Sequence changes in a minibinder against a deazaflavin-dependent oxidoreductase

The target is a nitroreductase family deazaflavin-dependent oxidoreductase from Gammaproteobacteria.

Target sequence: MKRIRLVVEKTKASNGVPPGWLVKLFTRINVMVYRGSRGRLMNTLAGRPICLVEMIGRRSQKTITIPLMYVPDSERVYLVASQGGAPRHPAWYYNLIDNPNVVILAAGTRRAMRAEVIEGSARSKVWRRCVECYPEYEVYRTRTDREIPVFVCRPLMS

Starting binder sequence: MSLNDIIFILIYKYYFVDQGINFDDYEYNIYYEYDYDDIYYFDFDIFYVGLFFAKEEVEKELAKQ

Co-folded model of the target and the binder:
Amino acid sequence: MKRIRLVVEKTKASNGVPPGWLVKLFTRINVMVYRGSRGRLMNTLAGRPICLVEMIGRRSQKTITIPLMYVPDSERVYLVASQGGAPRHPAWYYNLIDNPNVVILAAGTRRAMRAEVIEGSARSKVWRRCVECYPEYEVYRTRTDREIPVFVCRPLMS
Amino acid sequence: MSLNDIIFILIYKYYFVDQGINFDDYEYNIYYEYDYDDIYYFDFDIFYVGLFFAKEEVEKELAKQ
Repeated sequence: MKRIRLVVEKTKASNGVPPGWLVKLFTRINVMVYRGSRGRLMNTLAGRPICLVEMIGRRSQKTITIPLMYVPDSERVYLVASQGGAPRHPAWYYNLIDNPNVVILAAGTRRAMRAEVIEGSARSKVWRRCVECYPEYEVYRTRTDREIPVFVCRPLMS
Repeated sequence: MSLNDIIFILIYKYYFVDQGINFDDYEYNIYYEYDYDDIYYFDFDIFYVGLFFAKEEVEKELAKQ
């Protein structure tokens, strides 16, 4: 009775850290500071670049902006929907599937782009490049049976 | 060291050192049920990378002492 409830409560407390309000606060600060500094502040993490992606929220149908780690490749941007190797795709995966035309703020530029999931042998090549930049993606891959989606974002014609 | 690096080091120290919460238990399952709308506004991988980086930096610091 009490022991079972106590174990469940400890597991929940452990799983709820950092708390959701802190995650939201950090994200909002990152977006504001990134934009206010024209991409010069809060633009990296652990030596790797961060971009902002302006997308349409699938459920809200409003423009939302989230910071994402990305892999640049010439005019293209790769986004990896790993969610740490969770069994389900991140919510932003579904946003991009529903509304693939996005705006990406990266490396001091603001570009209209189209995000498309890549598959097959072309995906394998892009995946290897992403892992070279972010070895953590290979760890995340081993945690899940789902194939982690990789978006290739290409510039839209102006 | 970037501003984001410093922020994640501070978050890690507060929760996983000062409060004593075991970070290794979260490495495999940090998908505790959040409000669905919160998921739309952030990428959880940034938090994974940031906290894992912070853990490594703090452990290096302690090993030197």

All structures and binding outcomes described here are computed predictions, not measurements.

Variant 1. Should I21G and E33Y be made, predicted recognition of the target improves. Binder loop residue 21 gives up its contact with target Val17, while Tyr33 in the second helix reaches that valine, which Glu33 did not. An aromatic ring plausibly suits this nonpolar side chain better than a carboxylate. Binder Tyr15 and Phe16 also gain target Pro18. Both changes enter the parent sequence.

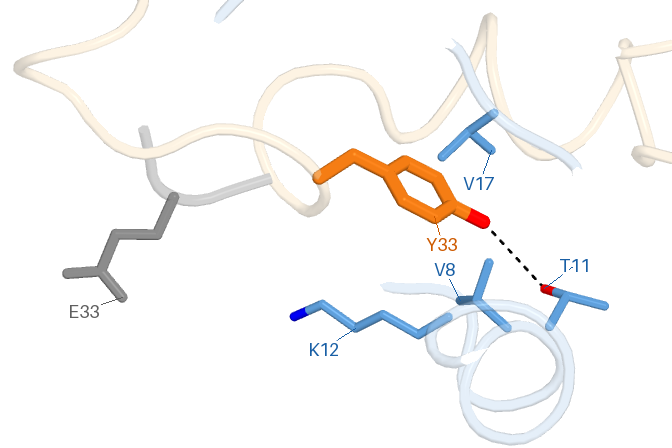
E33Y near target Val8, Thr11, Lys12 and Val17, with the old side chain gray, the new one orange and target residues blue. Throughout, dashed lines are the polar contacts of just the one model drawn; a bond that most other predictions lack is treated as absent in the text.

Variant 2. The Q19M and F47N changes severely hurt predicted binding, leaving no reliable pose. Binder Gln19 only grazes the target, whereas Phe47, in the third helix, rests on target Pro18, Val23 and Phe26. A polar amide in that hydrophobic patch is the likelier cause. The parent is kept.

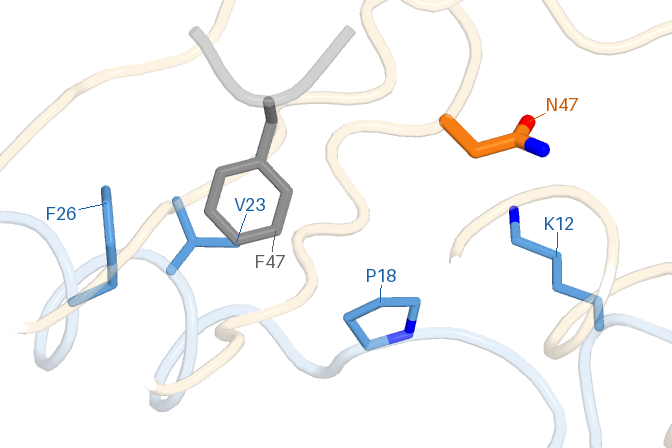
F47N near target Pro18, Val23 and Phe26.

Variant 3. Against the target, the Y40L, I46T, F47I, Y48H form is predicted to perform far worse than the parent and is discarded. In the parent, binder Tyr40 contacts target Ala91, Tyr48 meets target Tyr140, and Ile46 fits among target Phe26, Ile50, Pro67, Leu68 and Met69. Thinning this nonpolar surface, along with that of binder Phe47, may explain why no dependable complex emerges.

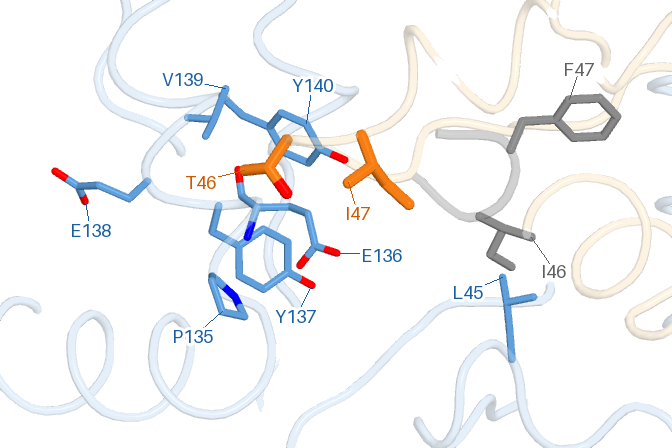
I46T and F47I with target Leu45, Tyr137 and Tyr140.

Variant 4. Y31I with G50W is flagged for a possible large affinity loss in the model, which finds no credible pose. Binder Tyr31 had covered target Ala86 and Pro87, and Gly50 lay just within reach of target Leu45. Either the missing ring or crowding by tryptophan could be responsible. Neither change is retained.

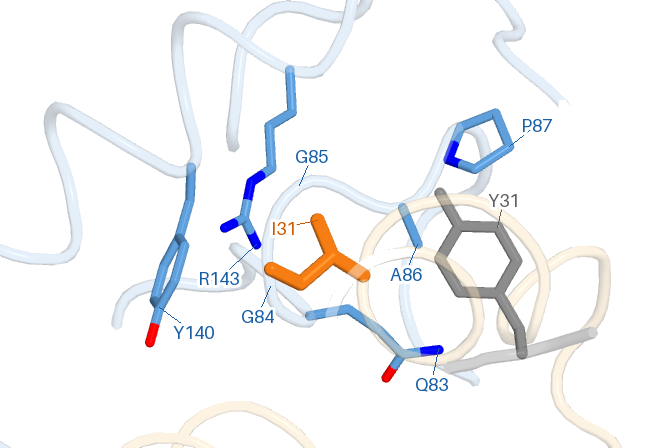
Y31I near target Ala86, Pro87 and Arg143.

Variant 5. For N22Q, Y26M, Y28F and Y40H, predicted binding deteriorates relative to the parent, which is kept. Binder Met26 lacks the tyrosine's contacts with target Val17 and Pro18, and His40 only brushes target Ile64 and Ala91. Positions 22 and 28 contribute little before or after. The binder shifts, breaking its Glu27 salt bridge to target Arg143.

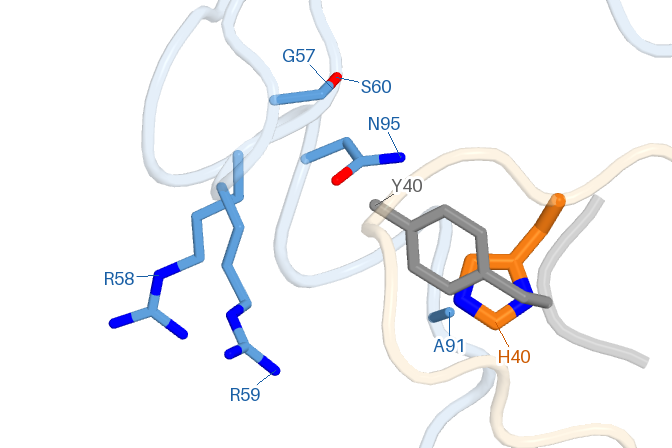
Y40H near target Arg59, Ala91 and Asn95.

Variant 6. Owing to D25M, Y26R, Y28F and I46A, the modelled complex weakens greatly. Binder Ala46 keeps only target Met69 of the isoleucine's partners, probably underfilling the pocket, and Arg26 leaves target Val17 and Pro18. In the shifted pose, binder Met25 reaches target Gly84 and Arg143 and Phe28 reaches Val17, without compensating. The variant is dropped.

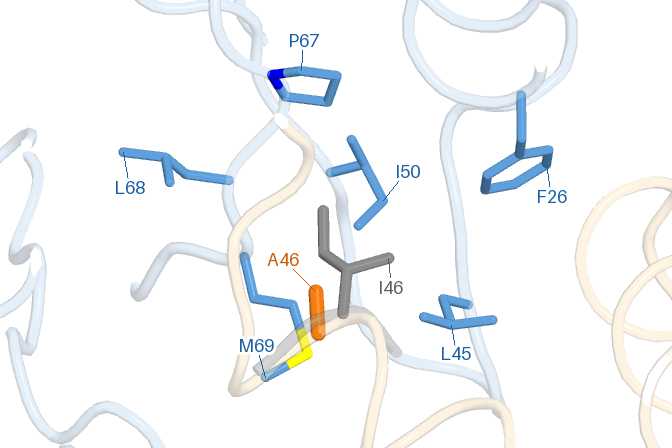
I46A among target Phe26, Ile50, Pro67, Leu68 and Met69.

Variant 7. Should D25A and D45S be made, predicted recognition continues essentially unaltered. Binder Asp25 had little contact to lose. Asp45, at the start of the third helix, had hydrogen-bonded to target Ser82 and the backbone of Gln83 and Gly84. Serine bonds instead to the backbone of target Pro67 as the binder shifts, which may offset the loss. The parent stays.

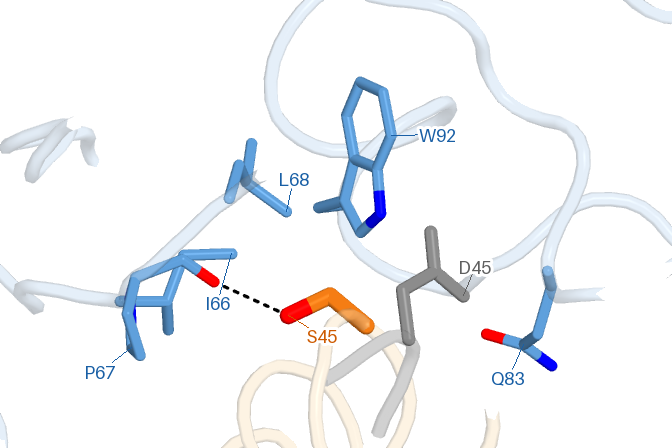
D45S near target Pro67, Gln83 and Trp92.

Variant 8. The Y40E and F47L changes are neutral for predicted binding and are not adopted. Binder loop residue 40 exchanges target Ala91 for contact with Ile64 and a hydrogen bond to the Thr65 backbone. The smaller Leu47 only skims target Val23, while binder Ile11 gains target Phe26. Gains and losses appear to balance in the altered pose.

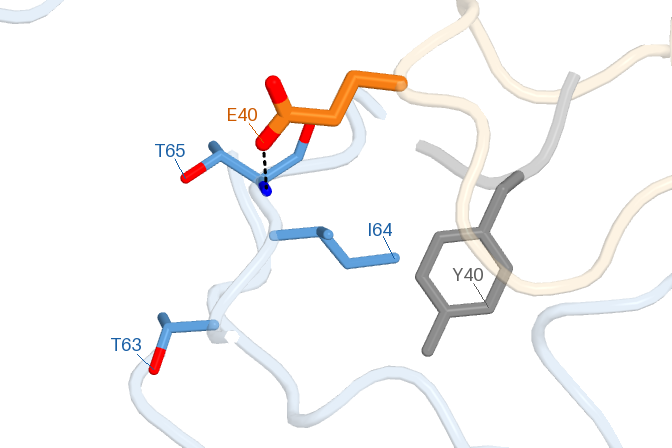
Y40E beside target Thr63, Ile64 and Thr65.

Variant 9. Against the target, the L3I, I46S, F47L, Y48L form is predicted to perform worse than the parent and is set aside. Binder Ile3 and Leu48 preserve contacts with target Met42 and Tyr140, respectively, and Leu47 again skims Val23. Ser46 hydrogen-bonds to the target Met69 backbone but abandons the rest of the hydrophobic pocket, making it the leading suspect.

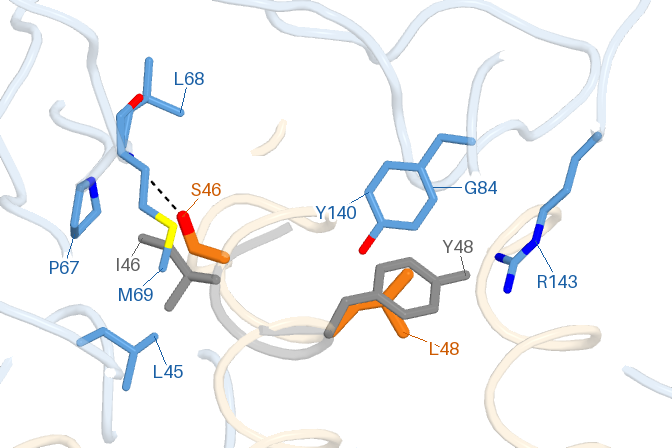
I46S and Y48L near target Pro67, Leu68, Met69 and Tyr140.

Variant 10. D45T with Y48M is flagged for a possible steep fall in predicted affinity, with no trustworthy pose. The changes remove the binder's carboxylate at target Ser82 and its ring at target Tyr140. Since serine at 45 was tolerated, charge loss alone is an unlikely explanation; threonine's branching or the methionine may matter. The parent stands.

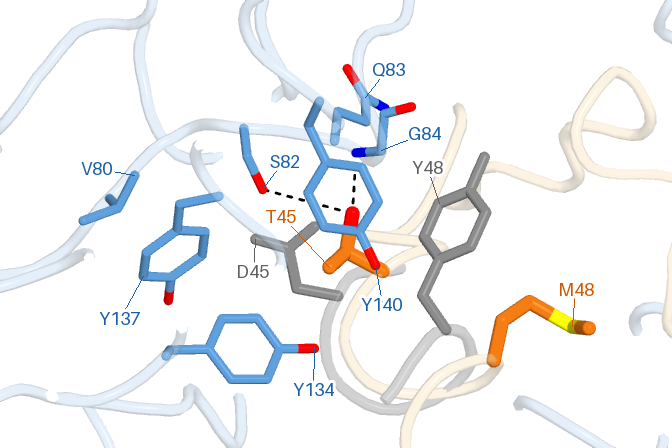
D45T and Y48M near target Ser82, Gln83, Gly84 and Tyr140.

Variant 11. For D5F, N22Q, Y32D and I46R, predicted binding deteriorates sharply and the placement becomes uncertain. Binder Asp5 had hydrogen-bonded to the target Ala46 backbone, Tyr32 had contacted target Val8, and Asn22 was marginal. Arg46 would put a long, charged side chain in the nonpolar pocket, a probable but unisolated cause. All are discarded.

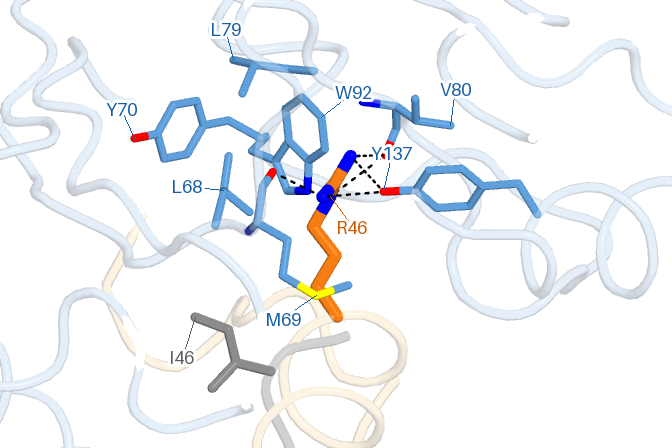
I46R near target Leu68, Met69, Val80 and Trp92.

Variant 12. Owing to N4D and Y40F, the modelled complex weakens drastically and has no reliable geometry. Binder Asn4, in the first helix, hydrogen-bonds to the backbone of target Met42 and Thr44. Aspartate lacks the amide's donor group, a likelier problem than losing the hydroxyl of Tyr40 near target Ala91. The parent is kept.

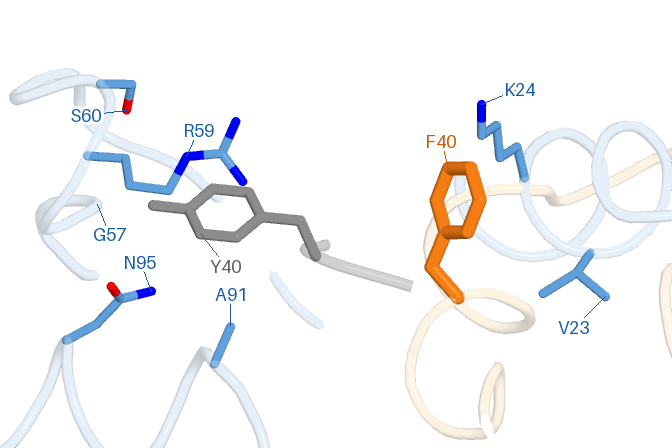
Y40F near target Arg59, Ala91 and Asn95.

Variant 13. Should Y26F and Y36N be made, predicted recognition stays about the same. Binder Phe26 still lies against target Val17 and Pro18, suggesting that the ring suffices here. Asn36 loses the tyrosine's contacts with target Arg59 and Ala91 at little apparent cost. Neither is carried forward.

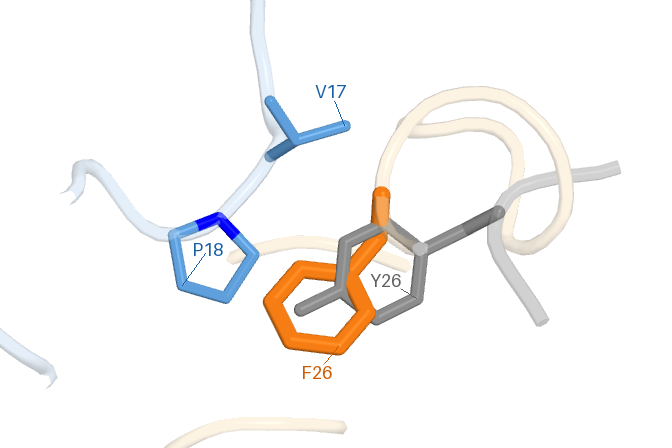
Y26F beside target Val17 and Pro18.

Variant 14. The F8I, F16Y, D38N and D43E changes badly hurt predicted binding, and no convincing pose remains. In the parent, binder Phe8 contacts target Phe26 and Leu45, Phe16 contacts Pro18, Asp38 pairs with Lys24, and Asp43 hydrogen-bonds to Trp92. Although conservative, the substitutions alter shape or charge at all these sites, so blame cannot be assigned. The parent stays.

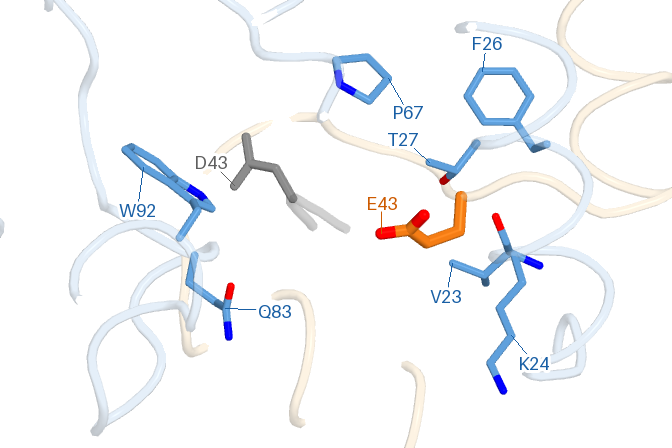
D43E near target Pro67, Gln83 and Trp92.

Variant 15. Against the target, the Y28W, Y32L form is predicted to perform on a par with the parent, which is retained. Binder Trp28 reaches target Arg143, where the tyrosine had no stable contact, while Leu32 gives up target Val8 and only grazes Leu6. These peripheral effects may cancel.

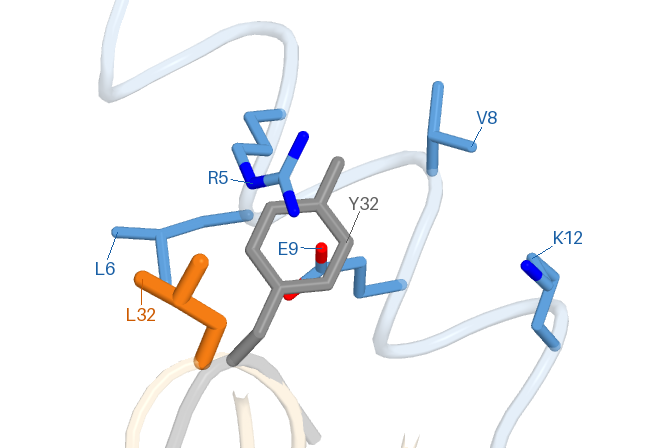
Y32L near target Leu6 and Val8.

Variant 16. Y15K, Q19N, Y31R and F47L together are flagged for a possible major loss of predicted affinity. Binder Tyr15 had covered target Gly16 through Pro19 and Leu22, nearly all of which lysine relinquishes. Arg31 approaches target Arg143, where the like charges may repel. Asn19 makes no lasting contact, and Leu47, tolerated earlier, keeps target Pro18. The variant is dropped.

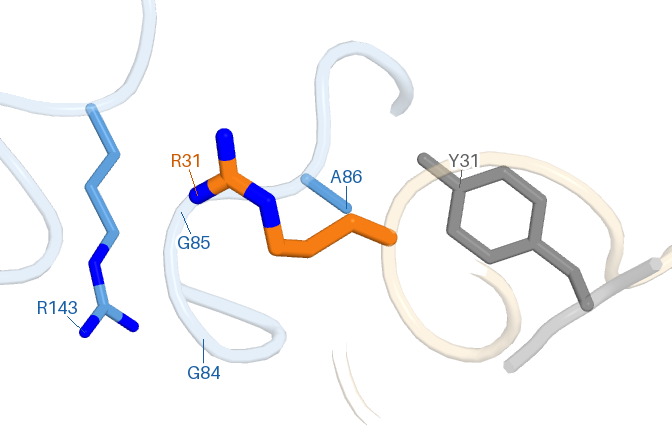
Y31R near target Ala86 and Arg143.

Variant 17. For I30F, Y40E, F47L and L51F, predicted binding improves, and all four join the parent. Binder Glu40 leaves target Ala91 to form salt bridges with Lys24 and Arg28, and Leu47 rests on target Val23. Y40E with F47L was neutral in variant 8, so one or both phenylalanines appear to matter. Their contacts do not show how: Phe30 has no steady partner and Phe51 only brushes target Pro18.

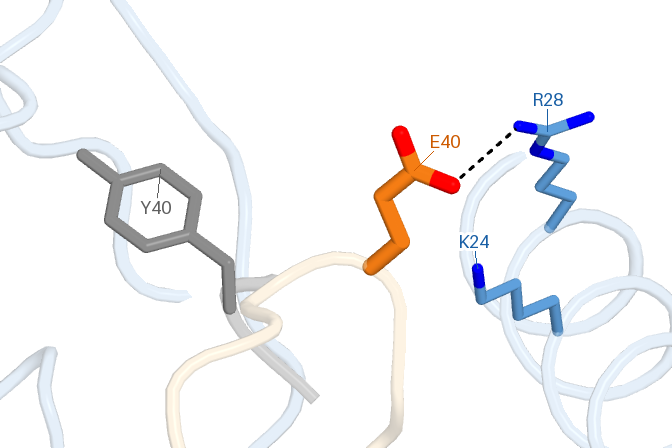
Y40E beside target Lys24 and Arg28.

Variant 18. Owing to F23Y and E27P, the modelled complex strengthens, and both are carried forward. Neither new residue holds a target contact, and the binder's Glu27 salt bridge to target Arg143 disappears. However, binder Tyr26 and Tyr28 gain hydrogen bonds to the backbone of target Pro18 and Gly84, respectively. Proline may act indirectly by reshaping the start of the second helix.

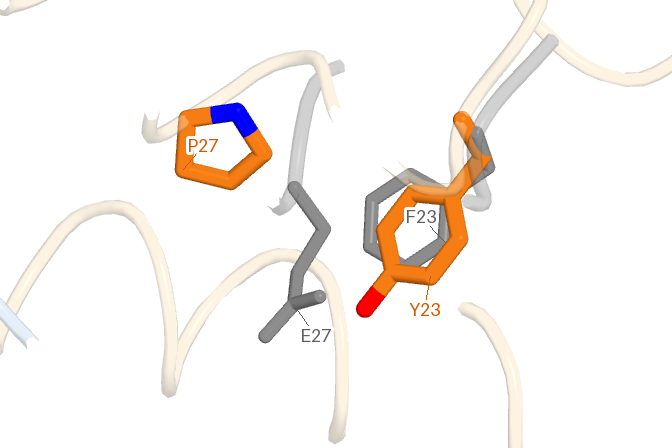
E27P and F23Y, with no target residue near enough to be drawn.

Variant 19. Should D35H, E40D, F42Y and D45F be made, predicted recognition deteriorates severely, with no dependable pose. In the current parent, binder Asp35 hydrogen-bonds to target Gln83 and Ala91, Glu40 to Thr65, and Asp45 to Ser82 and Tyr137, while Phe42 sits against target Phe26, Thr27, Asn30 and Pro67. Replacing two carboxylates with rings and shortening a third probably disrupts these bonds, and Tyr42 adds a hydroxyl to a well-packed site. The parent is kept.

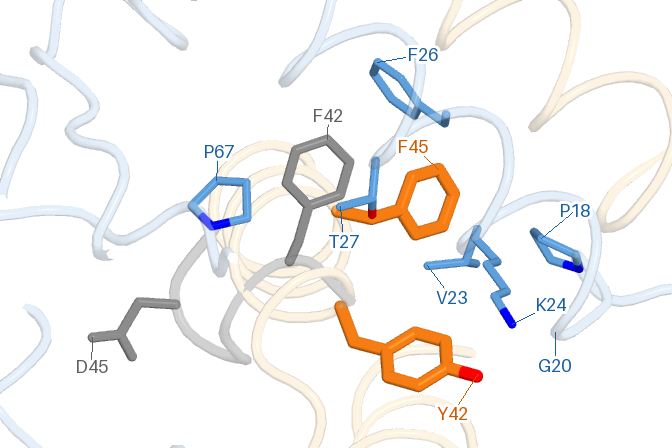
D45F and F42Y with target Val23, Phe26, Thr27 and Pro67.

The best design is variant 18, which carries I21G, F23Y, E27P, I30F, E33Y, Y40E, F47L and L51F. It is predicted to bind far better than the starting sequence, with a confidently modelled interface.

Final binder sequence: MSLNDIIFILIYKYYFVDQGGNYDDYPYNFYYYYDYDDIEYFDFDILYVGFFFAKEEVEKELAKQ

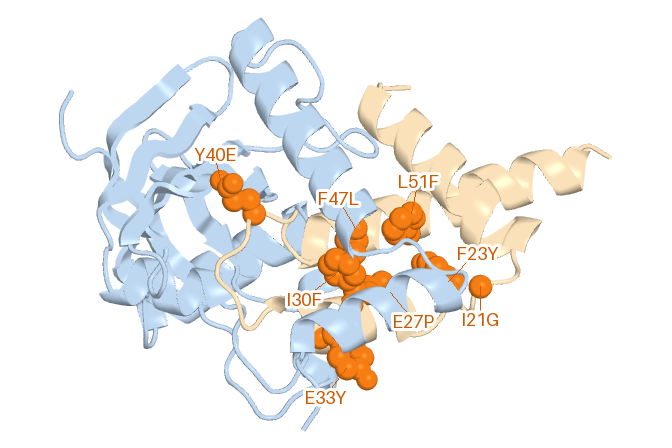
The final complex, with the target pale blue, the binder pale orange and side chains that differ from the start as orange spheres.

The predictions favor a binder that covers this target's hydrophobic surfaces and hydrogen-bonds to its loops, although no variant tests a change alone. Binder Ile46 carries a central contact with target Leu45, Ile50 and Pro67 to Met69, and every variant with a smaller, polar or charged residue there fares worse. Nearby, Phe8 and Phe42 cover target Phe26, and position 47 accepts phenylalanine or leucine against target Val23. Aromatic rings at binder positions 15, 16 and 26 suit target Val17 and Pro18, and Tyr48 suits target Tyr140.

The favored polar contacts are a hydrogen-bond donor at binder Asn4 for the target backbone at Met42 and Thr44, and carboxylates at Asp35, Asp38, Glu40, Asp43 and Asp45, facing target Gln83, Ser60, Thr65, Trp92 and Ser82, respectively. Serine can be tolerated at 45. The predictions argue against polar groups in the hydrophobic patches, an acid at binder position 4, rings in place of Asp35 and Asp45, and positive charge beside target Arg143.